Fitting a nanobody to the strands of NapD

The nanobody in this study covers a surface made mostly of beta strands on the chaperone NapD from Psychromonas. Valines and isoleucines share that surface with small polar side chains and several glutamates, and a few loop residues complete the site.

Target sequence: MKEEELHVSSLIVHVKSEQILDLTNSIKTMPRAELVTVTEHGKAIVIIEAANQRQIMECIDQINDIDGVVHTSLVYHEFEKSTQNNSEEIQ

Starting nanobody: QVQLVETGGGLVQTGGSLRLSCKASGRAFTVISWGWFRQAPGKERDFVAKIIVAFSRLTYADSVKGRFTISRDNASNMVYLLMNNLKPEDTAVYYCAALVVLFEDGDIEGIDDYWGQGTQVTVSS

Predicted complex (target, then binder):
């Protein structure tokens, strides 16, 4: 029977230092995203969980549109290439 | 960087239980996801269970659902796998994995995954 598949993505978000609070507040309004950590240098880790890749990409687009966000970088996740231990290949 | 070490494997009779433990240690990291995987002789490594810390989301392979329980202790950087009602087909090397945020000089360096060396679980008839 069904097995909803939850897709999970890790995102490095680059935001202007003066808008870190705005980023934090904006992420709180997004039910599919959680802010894991953010540094005073304007780097943040956001985890996105959604039913499919389209919803993941929609969430990434919403994050990119937050005022002060410079860009985002999607990071390989879910241990999908774990047998090769090739996390560095994402670069 | 980050080292993962599994413990708790061993030999057990069908119907028995084991609890695996895994500790992540190192400098300047935060775990964002934990996973357990297993590899039986002659087979590919299979997913067993994972937990996504931010959402407290637990996911299990169908073959272990209802029998295995993943849990974590954030303060100790530990993840556990409680395995109940073990069957011969559960025999495998079990691997702990973690997806982590790495920090350097107070800033995010990157996200990377780390794996333990594995612990043998053998379930006899």
């Amino acid at each position: 029977m069904k097995e909803e598949e939850l897709h999970v993505s890790s995102l490095i978000v680059h935001v202007k230092s003066e808008q870190i609070l705005d980023l934090t507040n904006s992420i709180k309004t997004m039910p599919r995203a959680e802010l894991v950590t953010v540094t005073e240098h304007g780097k943040a880790i956001v985890i996105i969980e959604a039913a499919n890749q389209r919803q993941i990409m929609e969430c990434i687009d919403q994050i990119n549109d937050i005022d002060g966000v410079v860009h985002t970088s999607l990071v390989y996740h879910e241990f999908e290439k774990s047998t090769q231990n090739n996390s560095e290949e994402i670069q | 960087q980050v080292q993962l070490v599994e413990t708790g494997g061993g030999l057990v009779q069908t119907g028995g239980s084991l609890r695996l433990s895994c500790k992540a240690s190192g400098r300047a990291f935060t775990v964002i996801s934990w996973g357990w995987f297993r590899q039986a002789p002659g087979k590919e490594r299979d997913f067993v269970a994972k937990i996504i810390v931010a959402f407290s989301r637990l996911t299990y392979a169908d073959s272990v659902k209802g029998r295995f329980t993943i849990s974590r202790d954030n303060a100790s950087n530990m993840v556990y796998l409680l395995m109940n009602n073990l069957k011969p087909e559960d025999t495998a090397v079990y691997y702990c994995a973690a997806l982590v945020v790495l920090f350097e000089d107070g800033d995010i360096e990157g996200i990377d995954d780390y794996w333990g060396q594995g612990t043998q679980v053998t379930v006899s008839s």

All structures and effects described here come from computation, and none is measured in an experiment. Residues are numbered sequentially along each chain, without an antibody numbering scheme.

At the start, the binder's CDR2 loop places F55 against target R32, A33, E34 and I47 to E49. Its CDR3 loop gathers V101, I108 and I111 around target I45, while several other binder residues surround target F79. Each variant is built on the best design so far and compared with it, and its replacements carry forward only if it does better.

1. D113Q is predicted to strengthen binding and is kept. The CDR3 aspartate rests against target F79, whereas the glutamine hydrogen-bonds to target Y76. The binder shifts, bringing its F47 and K50 against target E80. Removing a negative charge near an acidic stretch of the target may be part of the benefit.

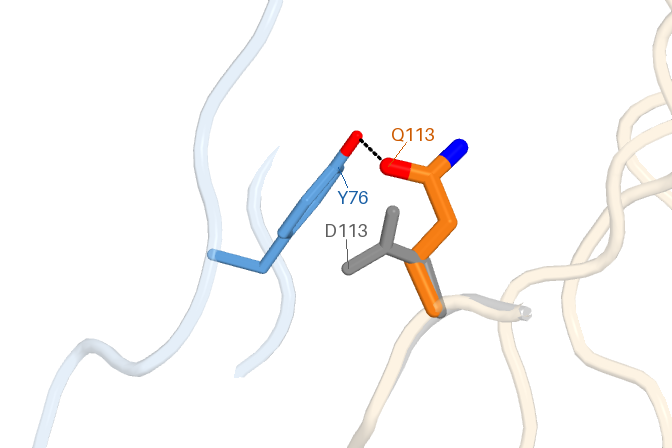
D113Q beside target Y76, with the old binder laid onto the new pose, the old side chain gray, the new one orange and the target's residues blue. The close-ups each come from a single predicted structure, whose polar contacts are dashed; only those that persist from model to model count as bonds in the text.

2. With S56A, D107Y and I108P, the design is much less likely to bind, by the model. Binder position 56 makes no lasting contact either way. In CDR3, the tyrosine trades a hydrogen bond to target T39 for bonds to E40 and H41. The proline keeps a backbone hydrogen bond to target K43 but stops packing against T37, K43 and A44. That loss is a plausible cause, though the replacements are not separated.

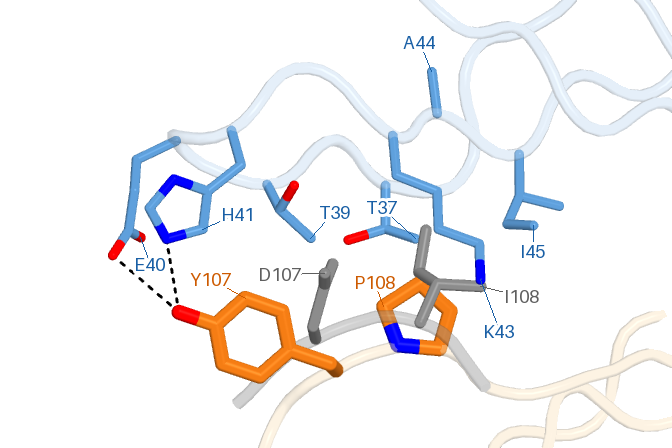
I108P and D107Y with target T37, T39, E40, H41 and K43 to I45.

3. K50Y, F55Y and F103W together are predicted to weaken binding greatly. In CDR2, position 50 loses its salt bridges to target E78 and E80, and position 55 exchanges a broad patch for just target E34 and the backbone of L35. In CDR3, position 103 moves from target T37 to T39. The whole binder docks differently, so the blame is hard to place.

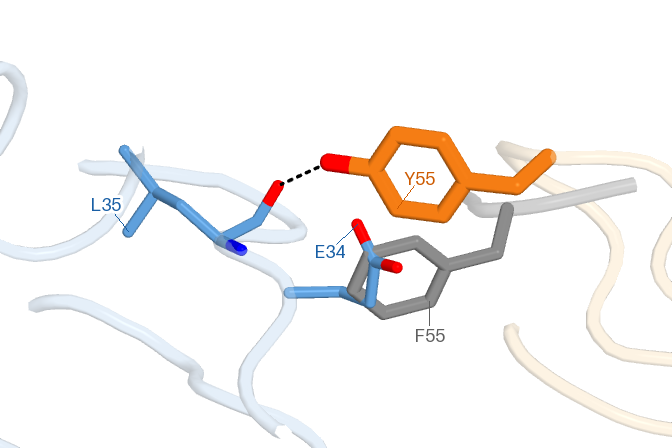
F55Y with target E34 and L35, the old binder overlaid on the new pose.

4. The pair S33R and R57T is predicted to be helpful, and both carry forward. In CDR1, a serine that only grazes target E78 becomes an arginine that forms a salt bridge with it. In CDR2, threonine replaces the salt bridge to target E49 with a hydrogen bond and still rests against L6 and E49. The positive charge may be better placed at 33, although the pose also shifts and neither replacement is tested alone.

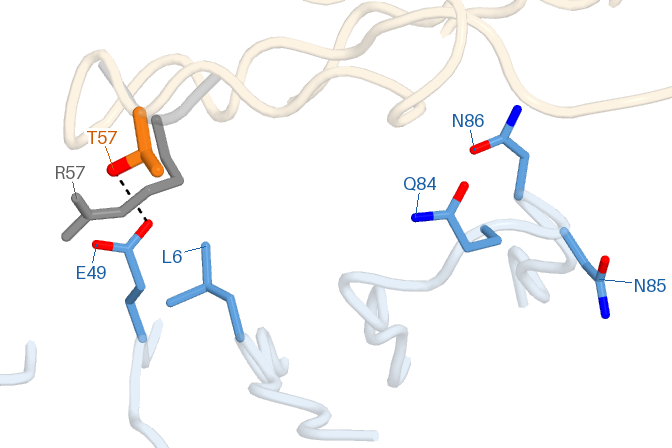
R57T with target L6, E49 and Q84 to N86.

5. F103Y is predicted to be harmless but brings no clear gain, so phenylalanine stays. Either ring at this CDR3 position lies against target T37, and the added hydroxyl finds no evident partner.

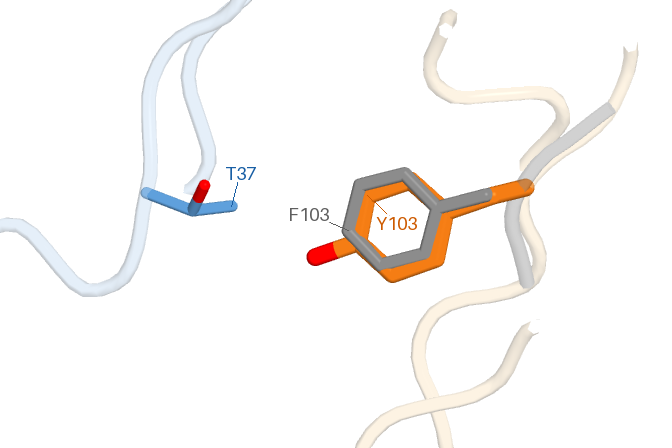
F103Y beside target T37.

6. Combining R33Q, T57S and I108F is predicted to be very harmful. The glutamine gives up the salt bridge to target E78, and the serine keeps its hydrogen bond to target E49 but loses its packing. The phenylalanine reaches target I12 and I45 without the backbone hydrogen bond to K43. As the binder shifts, its K50 also loses the salt bridge to target E80, so several losses probably add up.

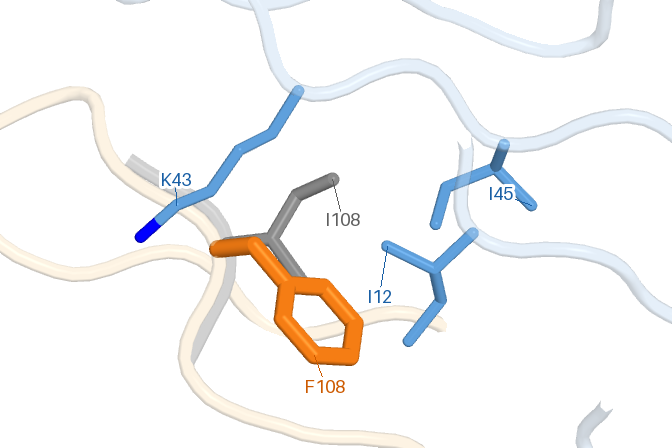
I108F with target I12, K43 and I45, the old binder overlaid on the new pose.

7. A54S with I111L makes the design less likely to bind, by the model. The CDR2 alanine sits against target E34 and I47, which the more polar serine hardly reaches. The leucine meets the same target residues as the isoleucine: S10, I45 and V75. The visible loss is at 54, but a poorer fit at 111 cannot be excluded.

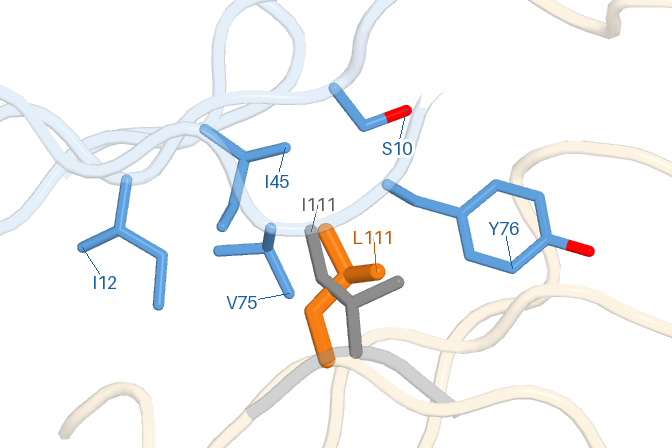
I111L with target S10, I12, I45, V75 and Y76.

8. T57I and I108V are predicted to weaken binding sharply. Isoleucine at 57 preserves the packing but has no hydroxyl to bond with target E49. Valine at 108, one carbon smaller than before, holds the backbone bond to target K43 while losing T39 and A44. Either loss could matter.

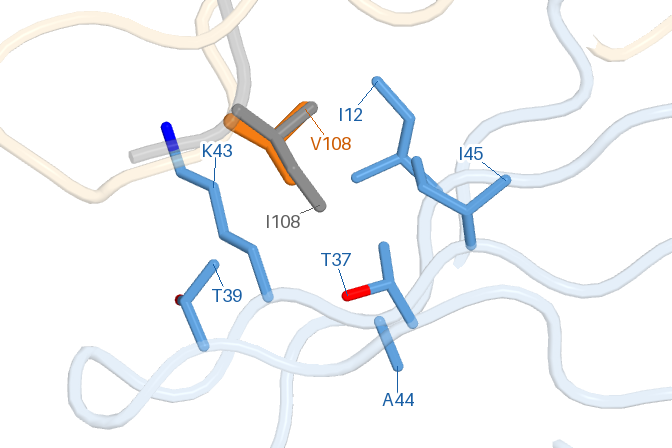
I108V with target I12, T37, T39 and K43 to I45.

9. The variant carrying T59F, G106L and I108Y is far less likely to bind, by the model. The larger residues at 59 and 106 add contacts with target L6 and with T39 to H41, respectively. The tyrosine, however, lies against target I12 and V75 in a shifted pose, and the backbone bond to K43 is gone. Together with I108F, this suggests that a ring does not fit where the isoleucine sits.

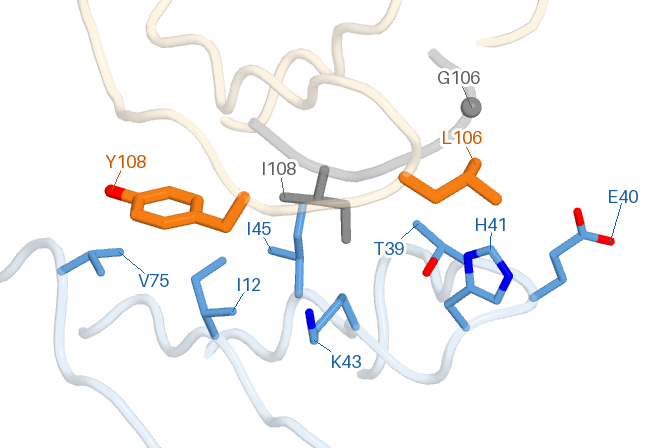
I108Y and G106L with target I12, T39 to H41, K43, I45 and V75.

10. I111G is predicted to be very harmful. The isoleucine covers target S10, I45 and V75, while glycine, with no side chain, only brushes V75. The pose shifts and contacts loosen as far away as binder R33 and F55. Lost hydrophobic packing and a more flexible CDR3 are both likely contributors.

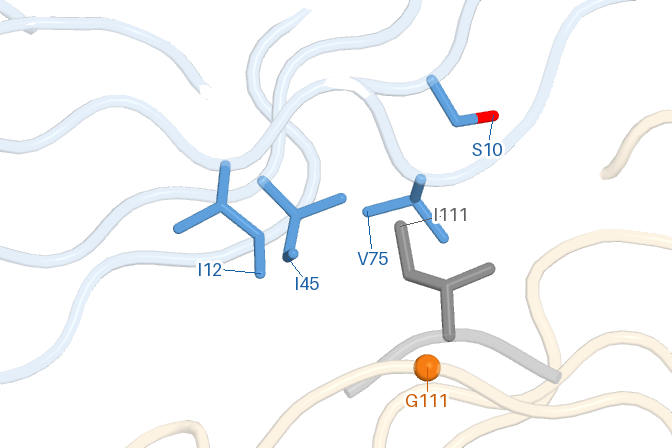
I111G with target S10, I12, I45 and V75.

11. Three CDR1 replacements, A28P, T30I and I32L, are predicted to strengthen binding and join the best design so far. Position 28 stays out of steady contact. The new I30 reaches target T37, which binder F103 leaves, and L32 settles against target V36, I45 and I47 where the isoleucine makes only glancing contacts. Fuller coverage of these nonpolar strand residues probably explains the gain.

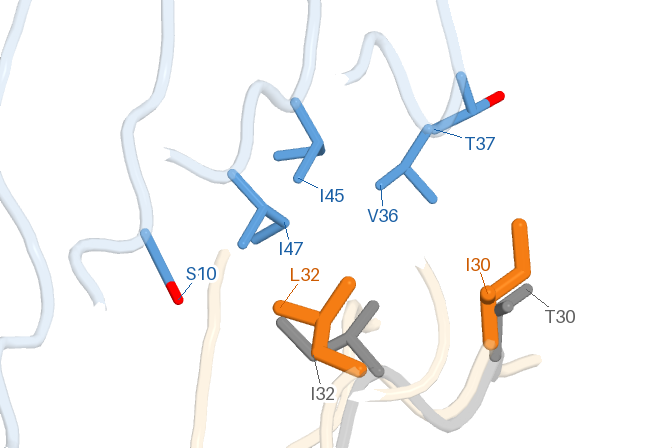
I32L and T30I with target S10, V36, T37, I45 and I47.

12. F55L leaves the design less likely to bind, by the model. The phenylalanine spans target R32, A33, E34, I47 and E49, but leucine reaches only the two glutamates. Neighbouring binder A54 loses its packing too. Being hydrophobic is apparently not enough here without the breadth of the ring.

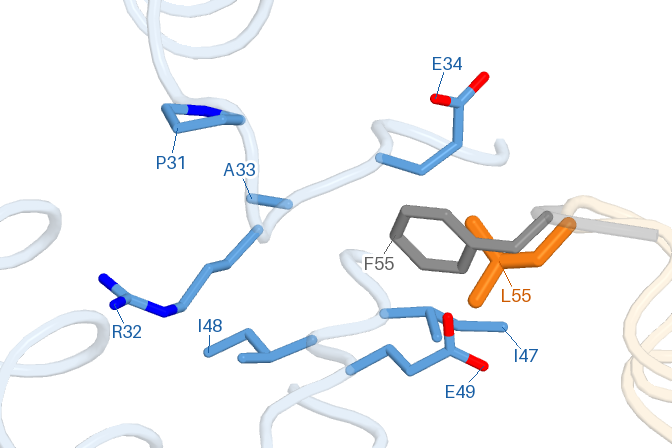
F55L with target P31 to E34 and I47 to E49.

13. F55I plus T59D is predicted to weaken binding severely. Isoleucine shrinks the footprint at 55 just as leucine does. The aspartate, also in CDR2, puts a negative charge next to target E80, and that repulsion may be why this variant falls further than F55L.

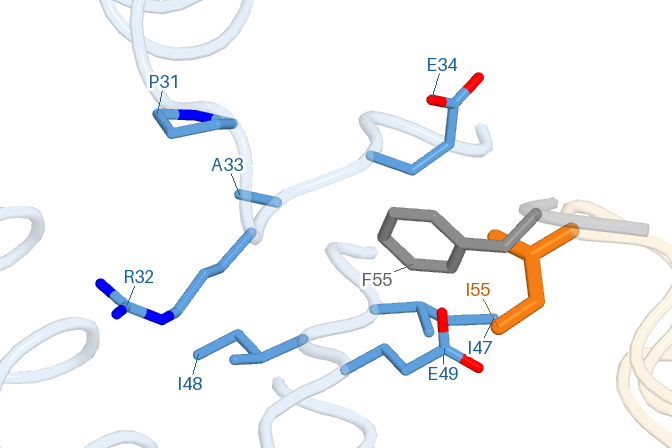
F55I with target P31 to E34 and I47 to E49.

14. Together, K50V and D107N are predicted to be very harmful. Valine cannot make the lysine's salt bridges to target E78 and E80. Asparagine retains the aspartate's hydrogen bond to target T39 and its contact with H41. The contacts point to the lost lysine, though the change of charge at 107 may also count.

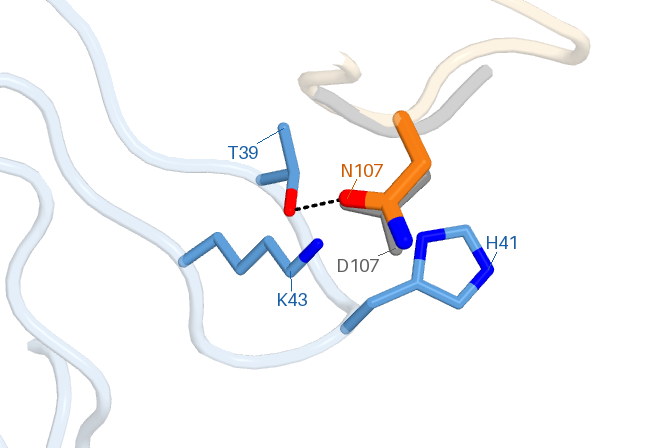
D107N with target T39, H41 and K43.

15. K50L is predicted to weaken binding. Both salt bridges disappear, and the leucine finds no lasting contact with the target. As a lone replacement, it gives the clearest sign that target E78 and E80 favor a positive partner at this position.

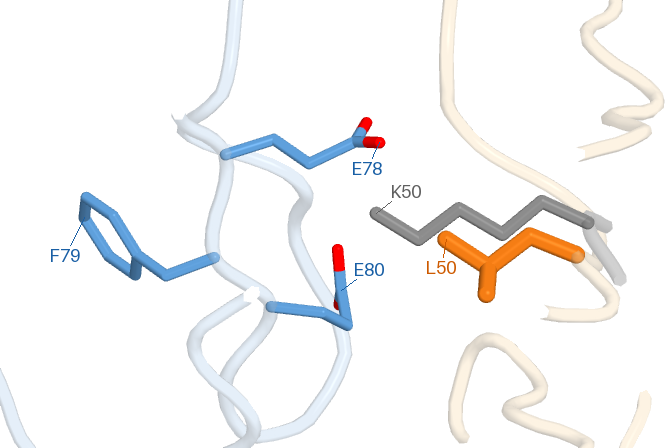
K50L with target E78, F79 and E80.

16. With L32I, A54Y and I108V, the nanobody is less likely to bind, by the model. Position 32 loses target I45, the tyrosine trades target I47 for V36, and the valine again lets go of target T39 and A44. Binder F55 and F103 gain contacts, apparently too little to compensate.

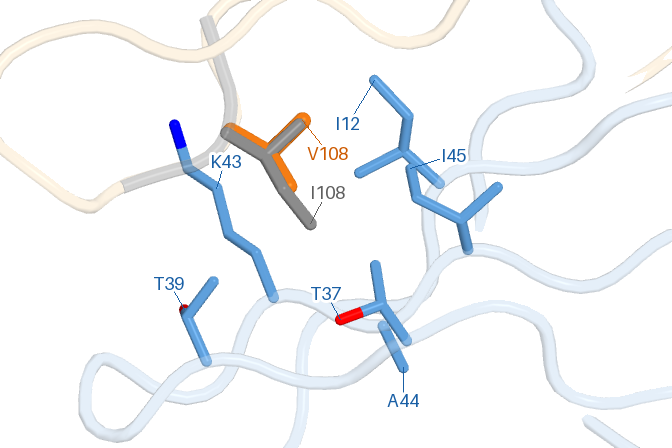
I108V among target I12, T37, T39, K43, A44 and I45.

17. The set I52F, F55N and G106T is predicted to be harmful. In CDR2, F52 keeps target V8 and adds E78, while N55 offers only a hydrogen bond to target E49 in place of the ring's broad packing. Position 106 remains at the fringe of target T39 and H41. The missing ring is the likeliest cause.

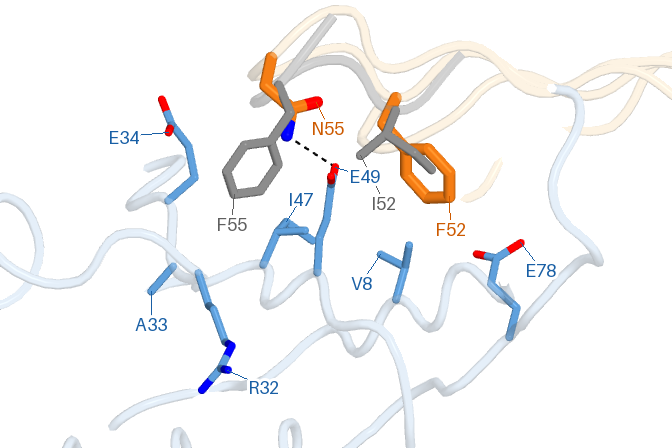
F55N and I52F with target V8, R32 to E34, I47, E49 and E78.

18. L32I is predicted to weaken binding. Isoleucine still touches target V36 and I47 but misses I45. The two side chains are the same size, so shape seems to decide: leucine branches farther from the backbone, which may give it the reach it needs.

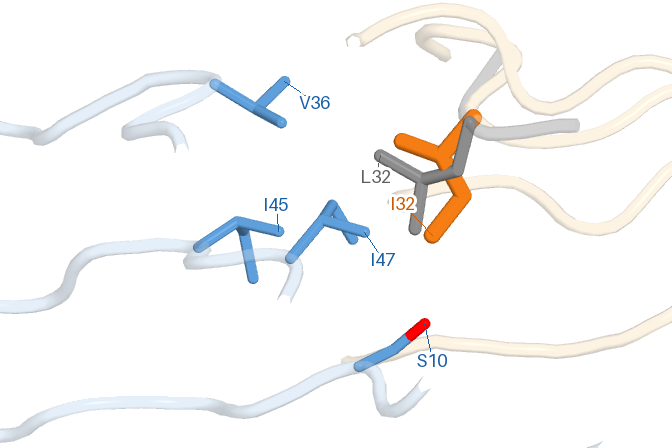
L32I with target S10, V36, I45 and I47.

The best design overall is variant 11, which carries A28P, T30I, I32L, S33R, R57T and D113Q. It is predicted to bind far better than the starting nanobody, and its interface is modelled with confidence.

Final sequence: QVQLVETGGGLVQTGGSLRLSCKASGRPFIVLRWGWFRQAPGKERDFVAKIIVAFSTLTYADSVKGRFTISRDNASNMVYLLMNNLKPEDTAVYYCAALVVLFEDGDIEGIDQYWGQGTQVTVSS

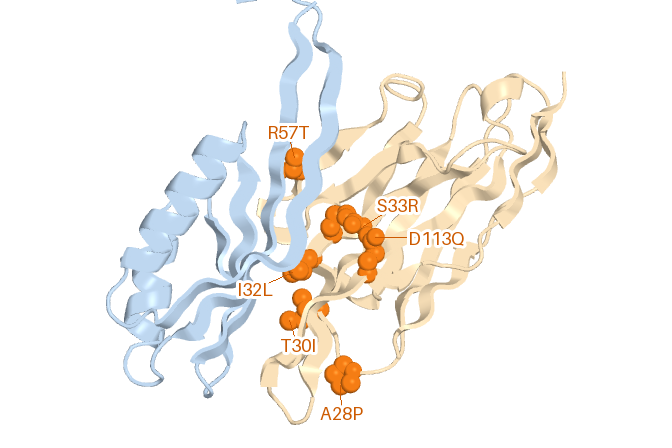
The whole final complex, with the target pale blue, the binder pale orange and the side chains that differ from the start as orange spheres.

On this face of NapD, the predictions favor closely fitted aliphatic side chains around target I45. Binder position 32 does better with leucine than isoleucine, and position 111 needs a side chain such as isoleucine to cover target S10, I45 and V75. Isoleucine at 108 combines broad packing with a backbone hydrogen bond to target K43; every variant that replaces it fares worse, though always alongside other replacements. In CDR2, phenylalanine is favored at 55, with the small A54 beside it against target E34 and I47.

The target's glutamates appear to want positive or hydrogen-bonding partners. In the final design, binder K50 pairs with target E78 and E80, binder R33 pairs with target E78 and hydrogen-bonds to Y76, and binder T57 offers a hydroxyl to target E49. Neutral glutamine is preferred to aspartate at binder position 113. The predictions argue against a nonpolar residue at 50, a smaller side chain at 55 and glycine at 111, and more tentatively against a ring at 108 or a negative charge at 59.